# Fitting a helical minibinder to the fosfomycin resistance protein FosX

The surface of FosX covered by this binder consisted mostly of arginine-rich loops, together with strand tyrosines and part of a helix near the end of the chain. Every structure and outcome described here was computed, and no affinity was measured.

Target sequence: MIEGLSHMTFIVRDLERMTRILEGVFDAREVYASDTEQFSLSREKFFLIGDIWVAIMQGEKLAERSYNHIAFKIDDADFDRYAERVGKLGLDMRPPRPRVEGEGRSIYFYDDDNHMFELHTGTLTERLARKAKGLEAAQ

Starting binder sequence: SVRAEIKFQVNDLLDKAEFLADDIVRLGDPKGKGFQAQVQDVADAIFAALDDGDDEELVASFQDLQELAAEAAAEHAEVNRRRRQ

Structure prediction before any mutation:
Amino acid sequence: MIEGLSHMTFIVRDLERMTRILEGVFDAREVYASDTEQFSLSREKFFLIGDIWVAIMQGEKLAERSYNHIAFKIDDADFDRYAERVGKLGLDMRPPRPRVEGEGRSIYFYDDDNHMFELHTGTLTERLARKAKGLEAAQ
Amino acid sequence: SVRAEIKFQVNDLLDKAEFLADDIVRLGDPKGKGFQAQVQDVADAIFAALDDGDDEELVASFQDLQELAAEAAAEHAEVNRRRRQ
């Protein structure tokens, strides 16, 4: 039986820049770094975002962007604060636009390695409840 | 209902279409600005149809969005294919 998400791994060119992104946007806490004394042939770091284990490894960035992304849940009251964090780090952030109500809202941005991230205020439960209400009203 | 199903899907499809158009622009393809404008126009049409309760127009404009997203996806793939050469 799958017991949940273990971790996610991102390949980044600049571990120190990605550390600033993870800490500055996501309040990540660094819990491991390889080769702080230059004894390792591979460089990587591990972080916790809440209970989520995120690993970064040094390597080449993605050659192409895609719509594949990771979304983290944020409180709607914090939306503007997170948008400010993303902007202050100089990240490529998409401007928000009007959305169908009841789904929450999103900040999409890219890191320096073409990974798309989302900060989303809604929950799956809320989204499914809204669809169920829409179907009931149509009947 | 078709209205309820479109409302459920529209934000995700618009987000995807915007990604495609924006990335075509970032990659320097001259068609990108046209895609951005068309995504905005179709979004405006969809939200106007939702506000007006015009389900026939809502279906038509959502179909326009589906077609636009497919066209943008094809161009995005072509732009990236050329860059690999």

The 85-residue binder laid its first helix across this surface, with smaller contacts from its second and third. Each candidate was made from the working design, the best so far, and compared with it. All substitutions were in the binder.

## F8L and D12E

In the first helix, Phe8 lay against the target's Arg127 and Lys131, and Asp12 formed a salt bridge with Arg127. Changing both left predicted binding about level. Leu8 rested on target Arg130 and Lys131, while Glu12 hydrogen-bonded to Tyr67. New contacts may have offset lost ones, but neither substitution was kept.

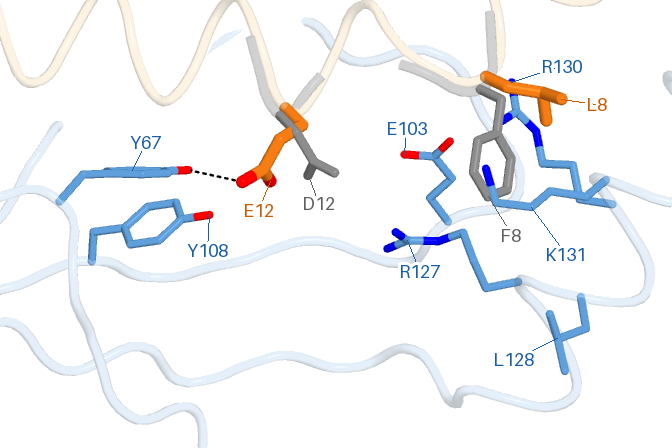
F8L and D12E near target Tyr67, Arg127, Arg130 and Lys131, with old side chains gray, new ones orange and target residues blue. Throughout, dashed lines are the polar contacts of just the one model drawn; the text counts only contacts that most of the models share.

## F19V

Phe19, farther along that helix, spread over target Arg65, Ser66, Tyr67, Tyr110 and Met116. With valine, the modelled interaction was essentially unchanged. Val19 touched Tyr67, Arg94 and Met116 of FosX, suggesting that a smaller nonpolar group sufficed. The working design retained phenylalanine.

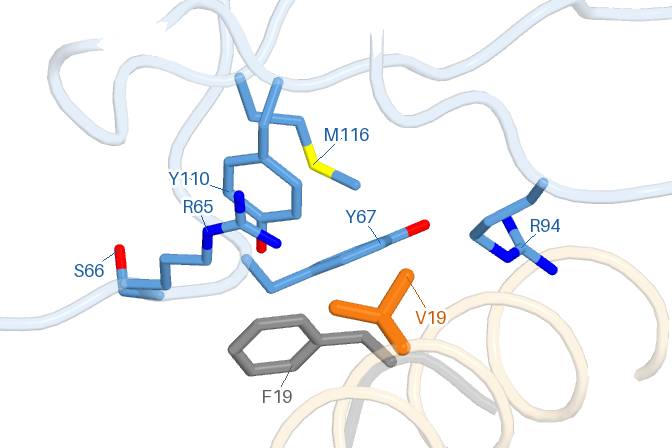
F19V with target Arg65, Ser66, Tyr67, Arg94, Tyr110 and Met116.

## F8R and D22W

Arginine replaced Phe8 beside target Arg127 and Lys131, and tryptophan replaced Asp22, the first-helix partner of target Arg94. Predicted binding fell sharply, and the binder could not be placed reliably. Added positive charge and a forfeited salt bridge were both plausible causes.

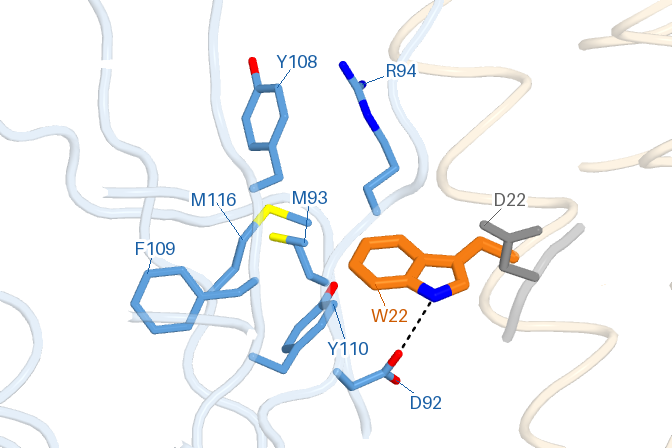
D22W with target residues including Arg94, Tyr108, Tyr110 and Met116.

## D12Q

This substitution neutralized the acid paired with target Arg127. It made no appreciable difference to predicted binding and was not adopted. Gln12 only grazed Tyr67 and Arg127, so the salt bridge appeared dispensable.

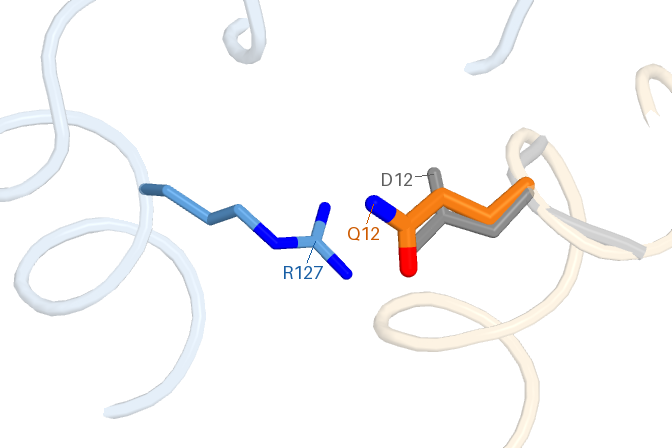
D12Q beside target Arg127.

## K7Q and F47M

Lys7 in the first helix touched target Val100, and Phe47 in the second covered Arg99 and Val100. The modelled interaction held steady on replacing both. Gln7 made only glancing contacts, while Met47 preserved the phenylalanine's packing, probably because it was also large and nonpolar. Neither was retained.

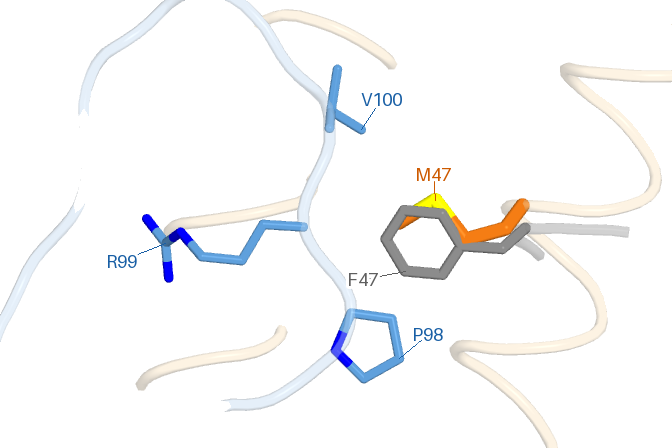
F47M with target Pro98, Arg99 and Val100.

## F8R

Here the ring lying on target Arg127 and Lys131 was exchanged for arginine alone. The modelled interaction got weaker. Arg8 kept a backbone hydrogen bond with Arg127 but brought positive charge close to Lys131, whose salt bridge with binder Glu5 disappeared. Repulsion, along with lost packing, was the likely cause.

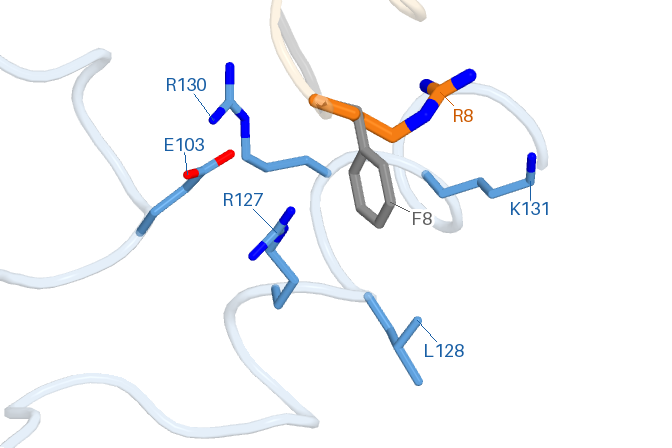
F8R among target Glu103, Arg127, Leu128, Arg130 and Lys131.

## E18S and L50A

Glu18 in the first helix bridged to target Arg94 and Arg97, whereas Leu50 in the second merely brushed Val100. Shortening both was predicted to weaken binding. Ser18 hydrogen-bonded to Arg97 but could not form salt bridges, and Ala50 made no lasting contact. The lost charge seemed the likelier cause, although the substitutions were not separated.

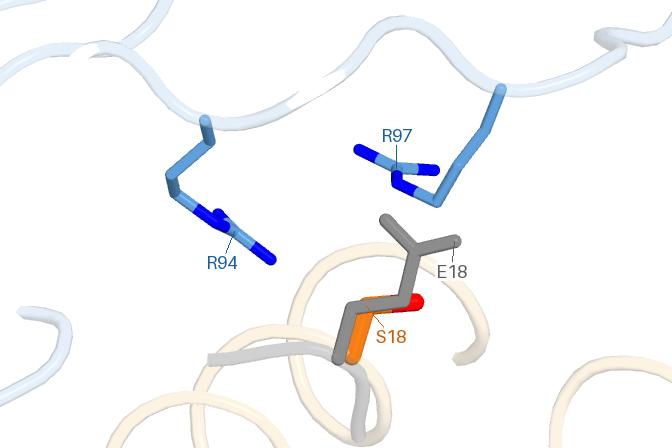
E18S beside target Arg94 and Arg97.

## N11D

Asn11, in the first helix, lay along the target loop carrying Arg97, Arg99, Val100 and Glu103, and hydrogen-bonded to the Val100 backbone. With aspartate, the modelled interaction got stronger. Asp11 kept that bond and added a salt bridge to Arg97. Gaining charge with little change of shape apparently outweighed both the nearness of acidic Glu103 and the loss of binder Glu18's salt bridge to Arg94. This candidate became the working design.

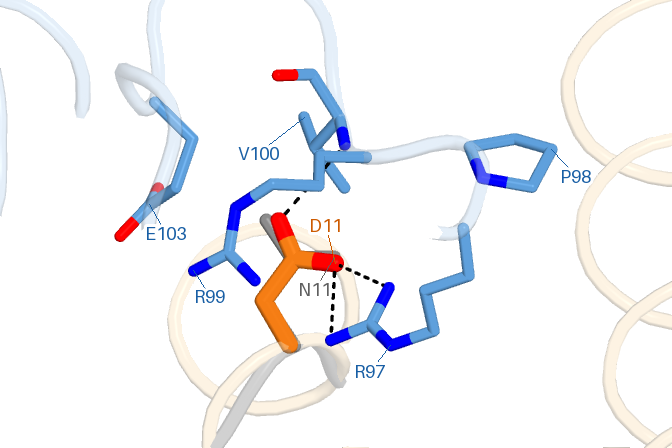
N11D against target Arg97, Pro98, Arg99, Val100 and Glu103.

## F8D and F19R

Charged residues replaced Phe8, on target Arg127 and Lys131, and Phe19, on the patch around Tyr67 and Tyr110. The pair was predicted to weaken binding greatly, and no dependable arrangement emerged. Both positions may have needed nonpolar surface, but the blame could not be divided.

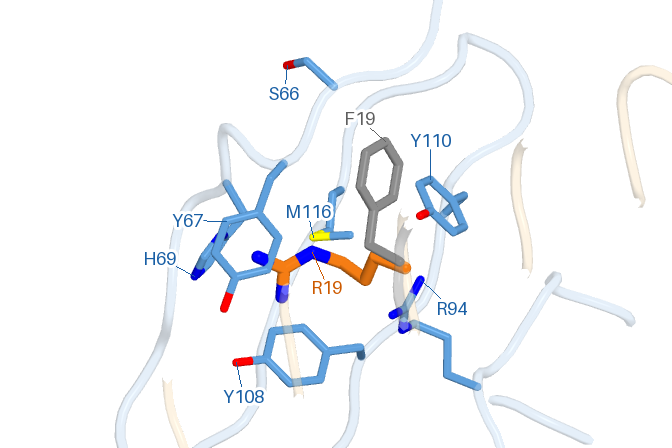
F19R, laid onto the earlier design's pose, near target Tyr67, Arg94, Tyr108 and Tyr110.

## K16Y

Lys16 in the first helix leaned on target Tyr67. Tyrosine left the modelled interaction much as it was. The new ring met the same partner, evidently to no advantage, and was not adopted at this stage.

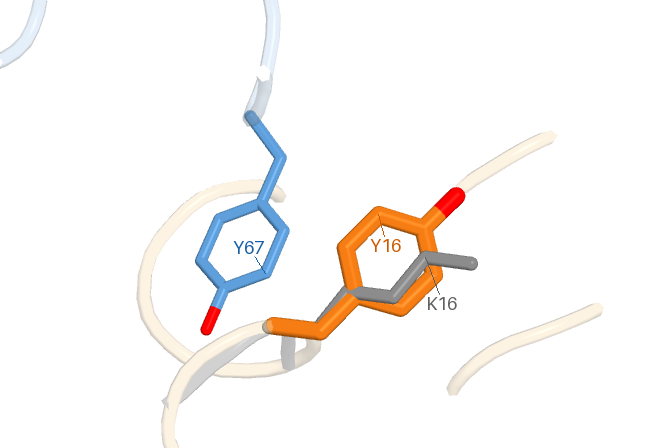
K16Y beside target Tyr67.

## F35Y

Phe35 in the second helix had no persistent contact with FosX. Adding a hydroxyl had little effect on predicted binding. Tyr35 also stayed clear of the target, which probably explained the result, and it was not kept.

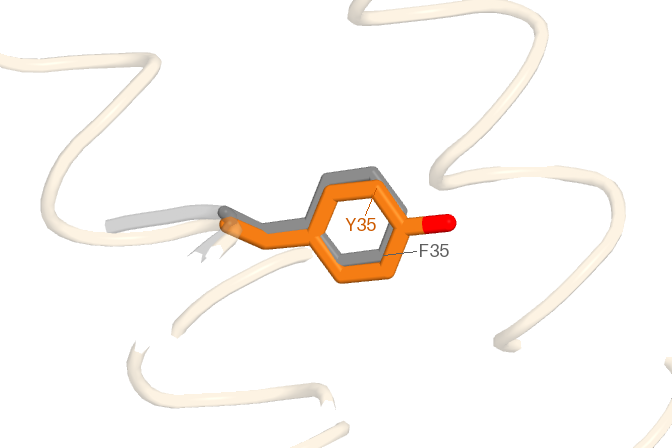
F35Y, with no target residue close enough to be drawn.

## D15G and E18N

Asp15, midway along the first helix, formed salt bridges with target Arg97 and Arg99 and a hydrogen bond with Tyr108. Glu18 also paired with Arg97. Without these acids, the modelled interaction got weaker. Gly15 scarcely reached the target, and Asn18 only rested against Arg97. Lost charge pairing was a likely reason, though glycine can also destabilize a helix.

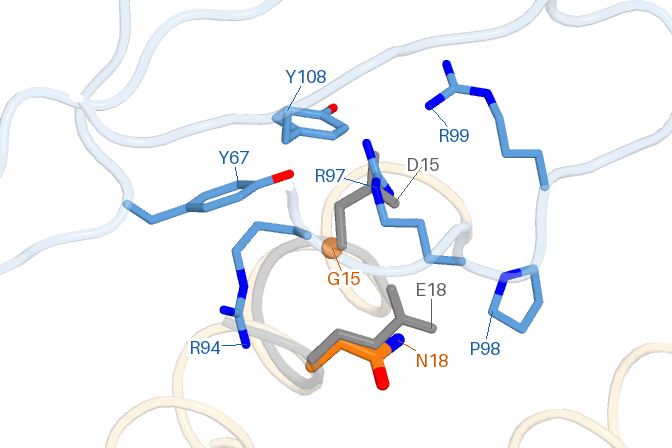
D15G and E18N with target Tyr67, Arg94, Arg97, Arg99 and Tyr108.

## K16Y and A43R

Tyrosine again replaced Lys16 on target Tyr67, and arginine replaced Ala43, a second-helix residue with no stable target contact. The combination was predicted to weaken binding. Arg43 hydrogen-bonded to the backbone of target Pro98 but pressed against Arg97, which lost its salt bridge with binder Asp11. Because K16Y alone had been neutral, the added positive charge was the probable cause.

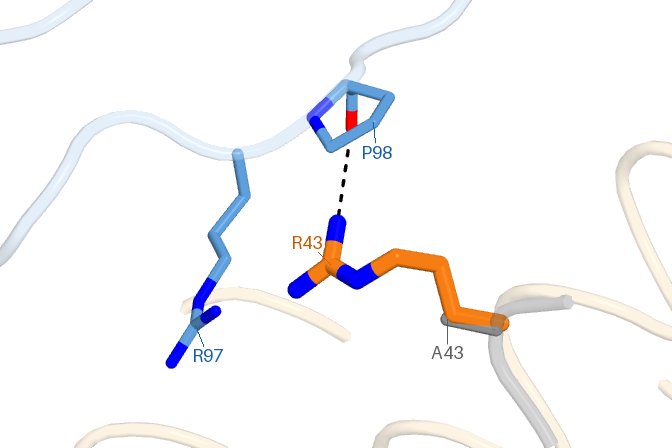
A43R beside target Arg97 and Pro98.

## E18D and R26L

Glu18 contacted target Arg94 and Arg97, while Arg26, late in the first helix, lay against the like-charged Arg65. The modelled interaction became far weaker, with no trustworthy placement of the binder. The shorter acid may have lacked reach, or Arg26 may have packed usefully despite its charge, but no contacts were available to decide.

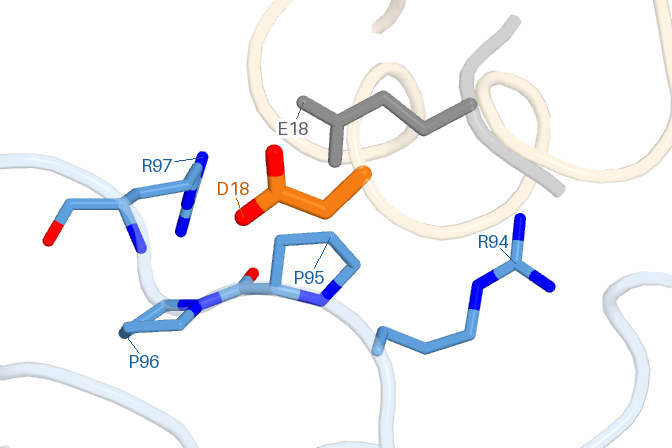
E18D near target Arg94, Pro95, Pro96 and Arg97.

## D11K and N80S

This candidate reversed the charge of Asp11, the partner of target Arg97, and shortened Asn80, which touched Glu64 from the third helix. Predicted binding dropped steeply. Lys11 found a salt bridge with target Glu118 but left Arg97 and sat close to Arg99 and Arg127. Ser80 still touched Glu64, so the reversal was the more plausible cause, though it was not tested alone.

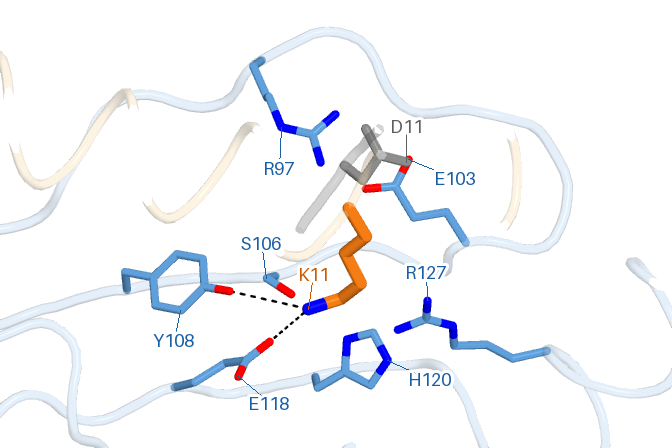
D11K among target Arg97, Glu103, Tyr108, Glu118, His120 and Arg127.

## R84M

Arg84, at the end of the third helix, formed a salt bridge with target Glu64. Methionine was predicted to weaken binding severely. The binder took up a different position, with Met84 on target Arg65 and Asn114, suggesting that this peripheral charge pair had helped to fix its orientation.

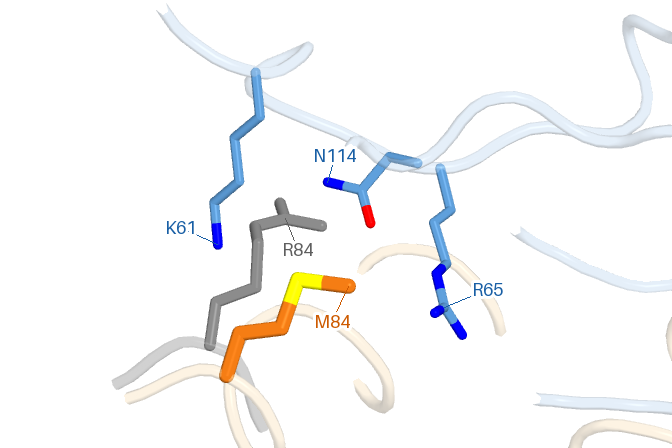
R84M, with the old binder laid onto the new pose, near target Lys61, Arg65 and Asn114.

## K16Y and A43M

Lys16, on target Tyr67, became tyrosine, and Ala43, which made no regular contact, became methionine. The modelled interaction got stronger, and both substitutions entered the working design. Tyr16 stayed on Tyr67, while Met43 packed against target Arg97 and Pro98 and left the binder's Asp11 salt bridge intact. The earlier K16Y candidates pointed to methionine, which offered reach without positive charge, although cooperation with Tyr16 could not be excluded.

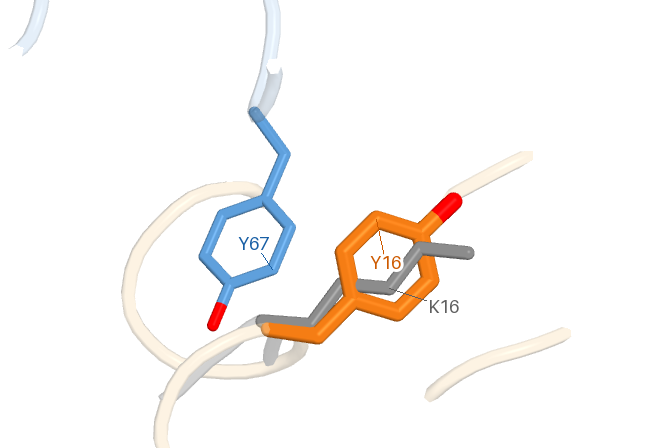
K16Y against target Tyr67.

## The resulting design

The best design carried N11D, K16Y and A43M. Its interface was modelled with confidence, and its predicted binding was far stronger than that of the starting binder.

Final binder sequence: SVRAEIKFQVDDLLDYAEFLADDIVRLGDPKGKGFQAQVQDVMDAIFAALDDGDDEELVASFQDLQELAAEAAAEHAEVNRRRRQ

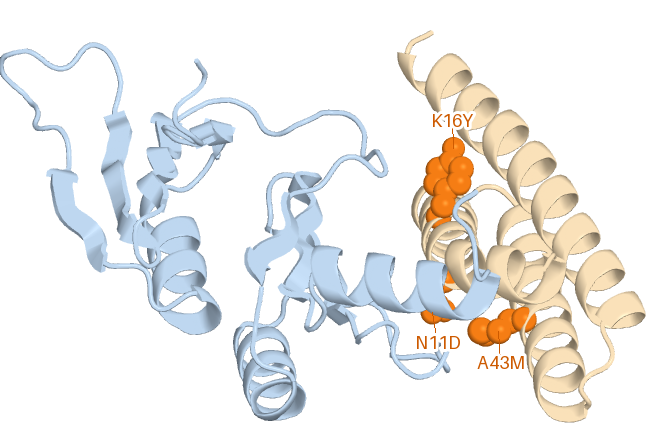
The whole final complex, with FosX pale blue, the binder pale orange and side chains that differ from the start as orange spheres.

## What FosX asked of a binder

The predictions favored a row of acids on the first helix, with Asp11, Asp15 and Glu18 converging on target Arg97. The evidence was cleanest for Asp11, since the other two were changed only in paired substitutions. Asp22 paired with target Arg94 but was never varied alone, and the charge at position 12 appeared optional. At the edge, the models favored keeping Arg84 opposite target Glu64.

Nonpolar side chains suited binder positions 8, 19, 43 and 47, with leucine tolerated at 8, valine at 19 and methionine at 47. Methionine at 43, accompanied by tyrosine at 16, extended the packing to target Arg97 and Pro98. The predictions argued against positive charge at 8, 11 and 43, all close to basic target residues, and against stripping charges from the central acids or from position 84.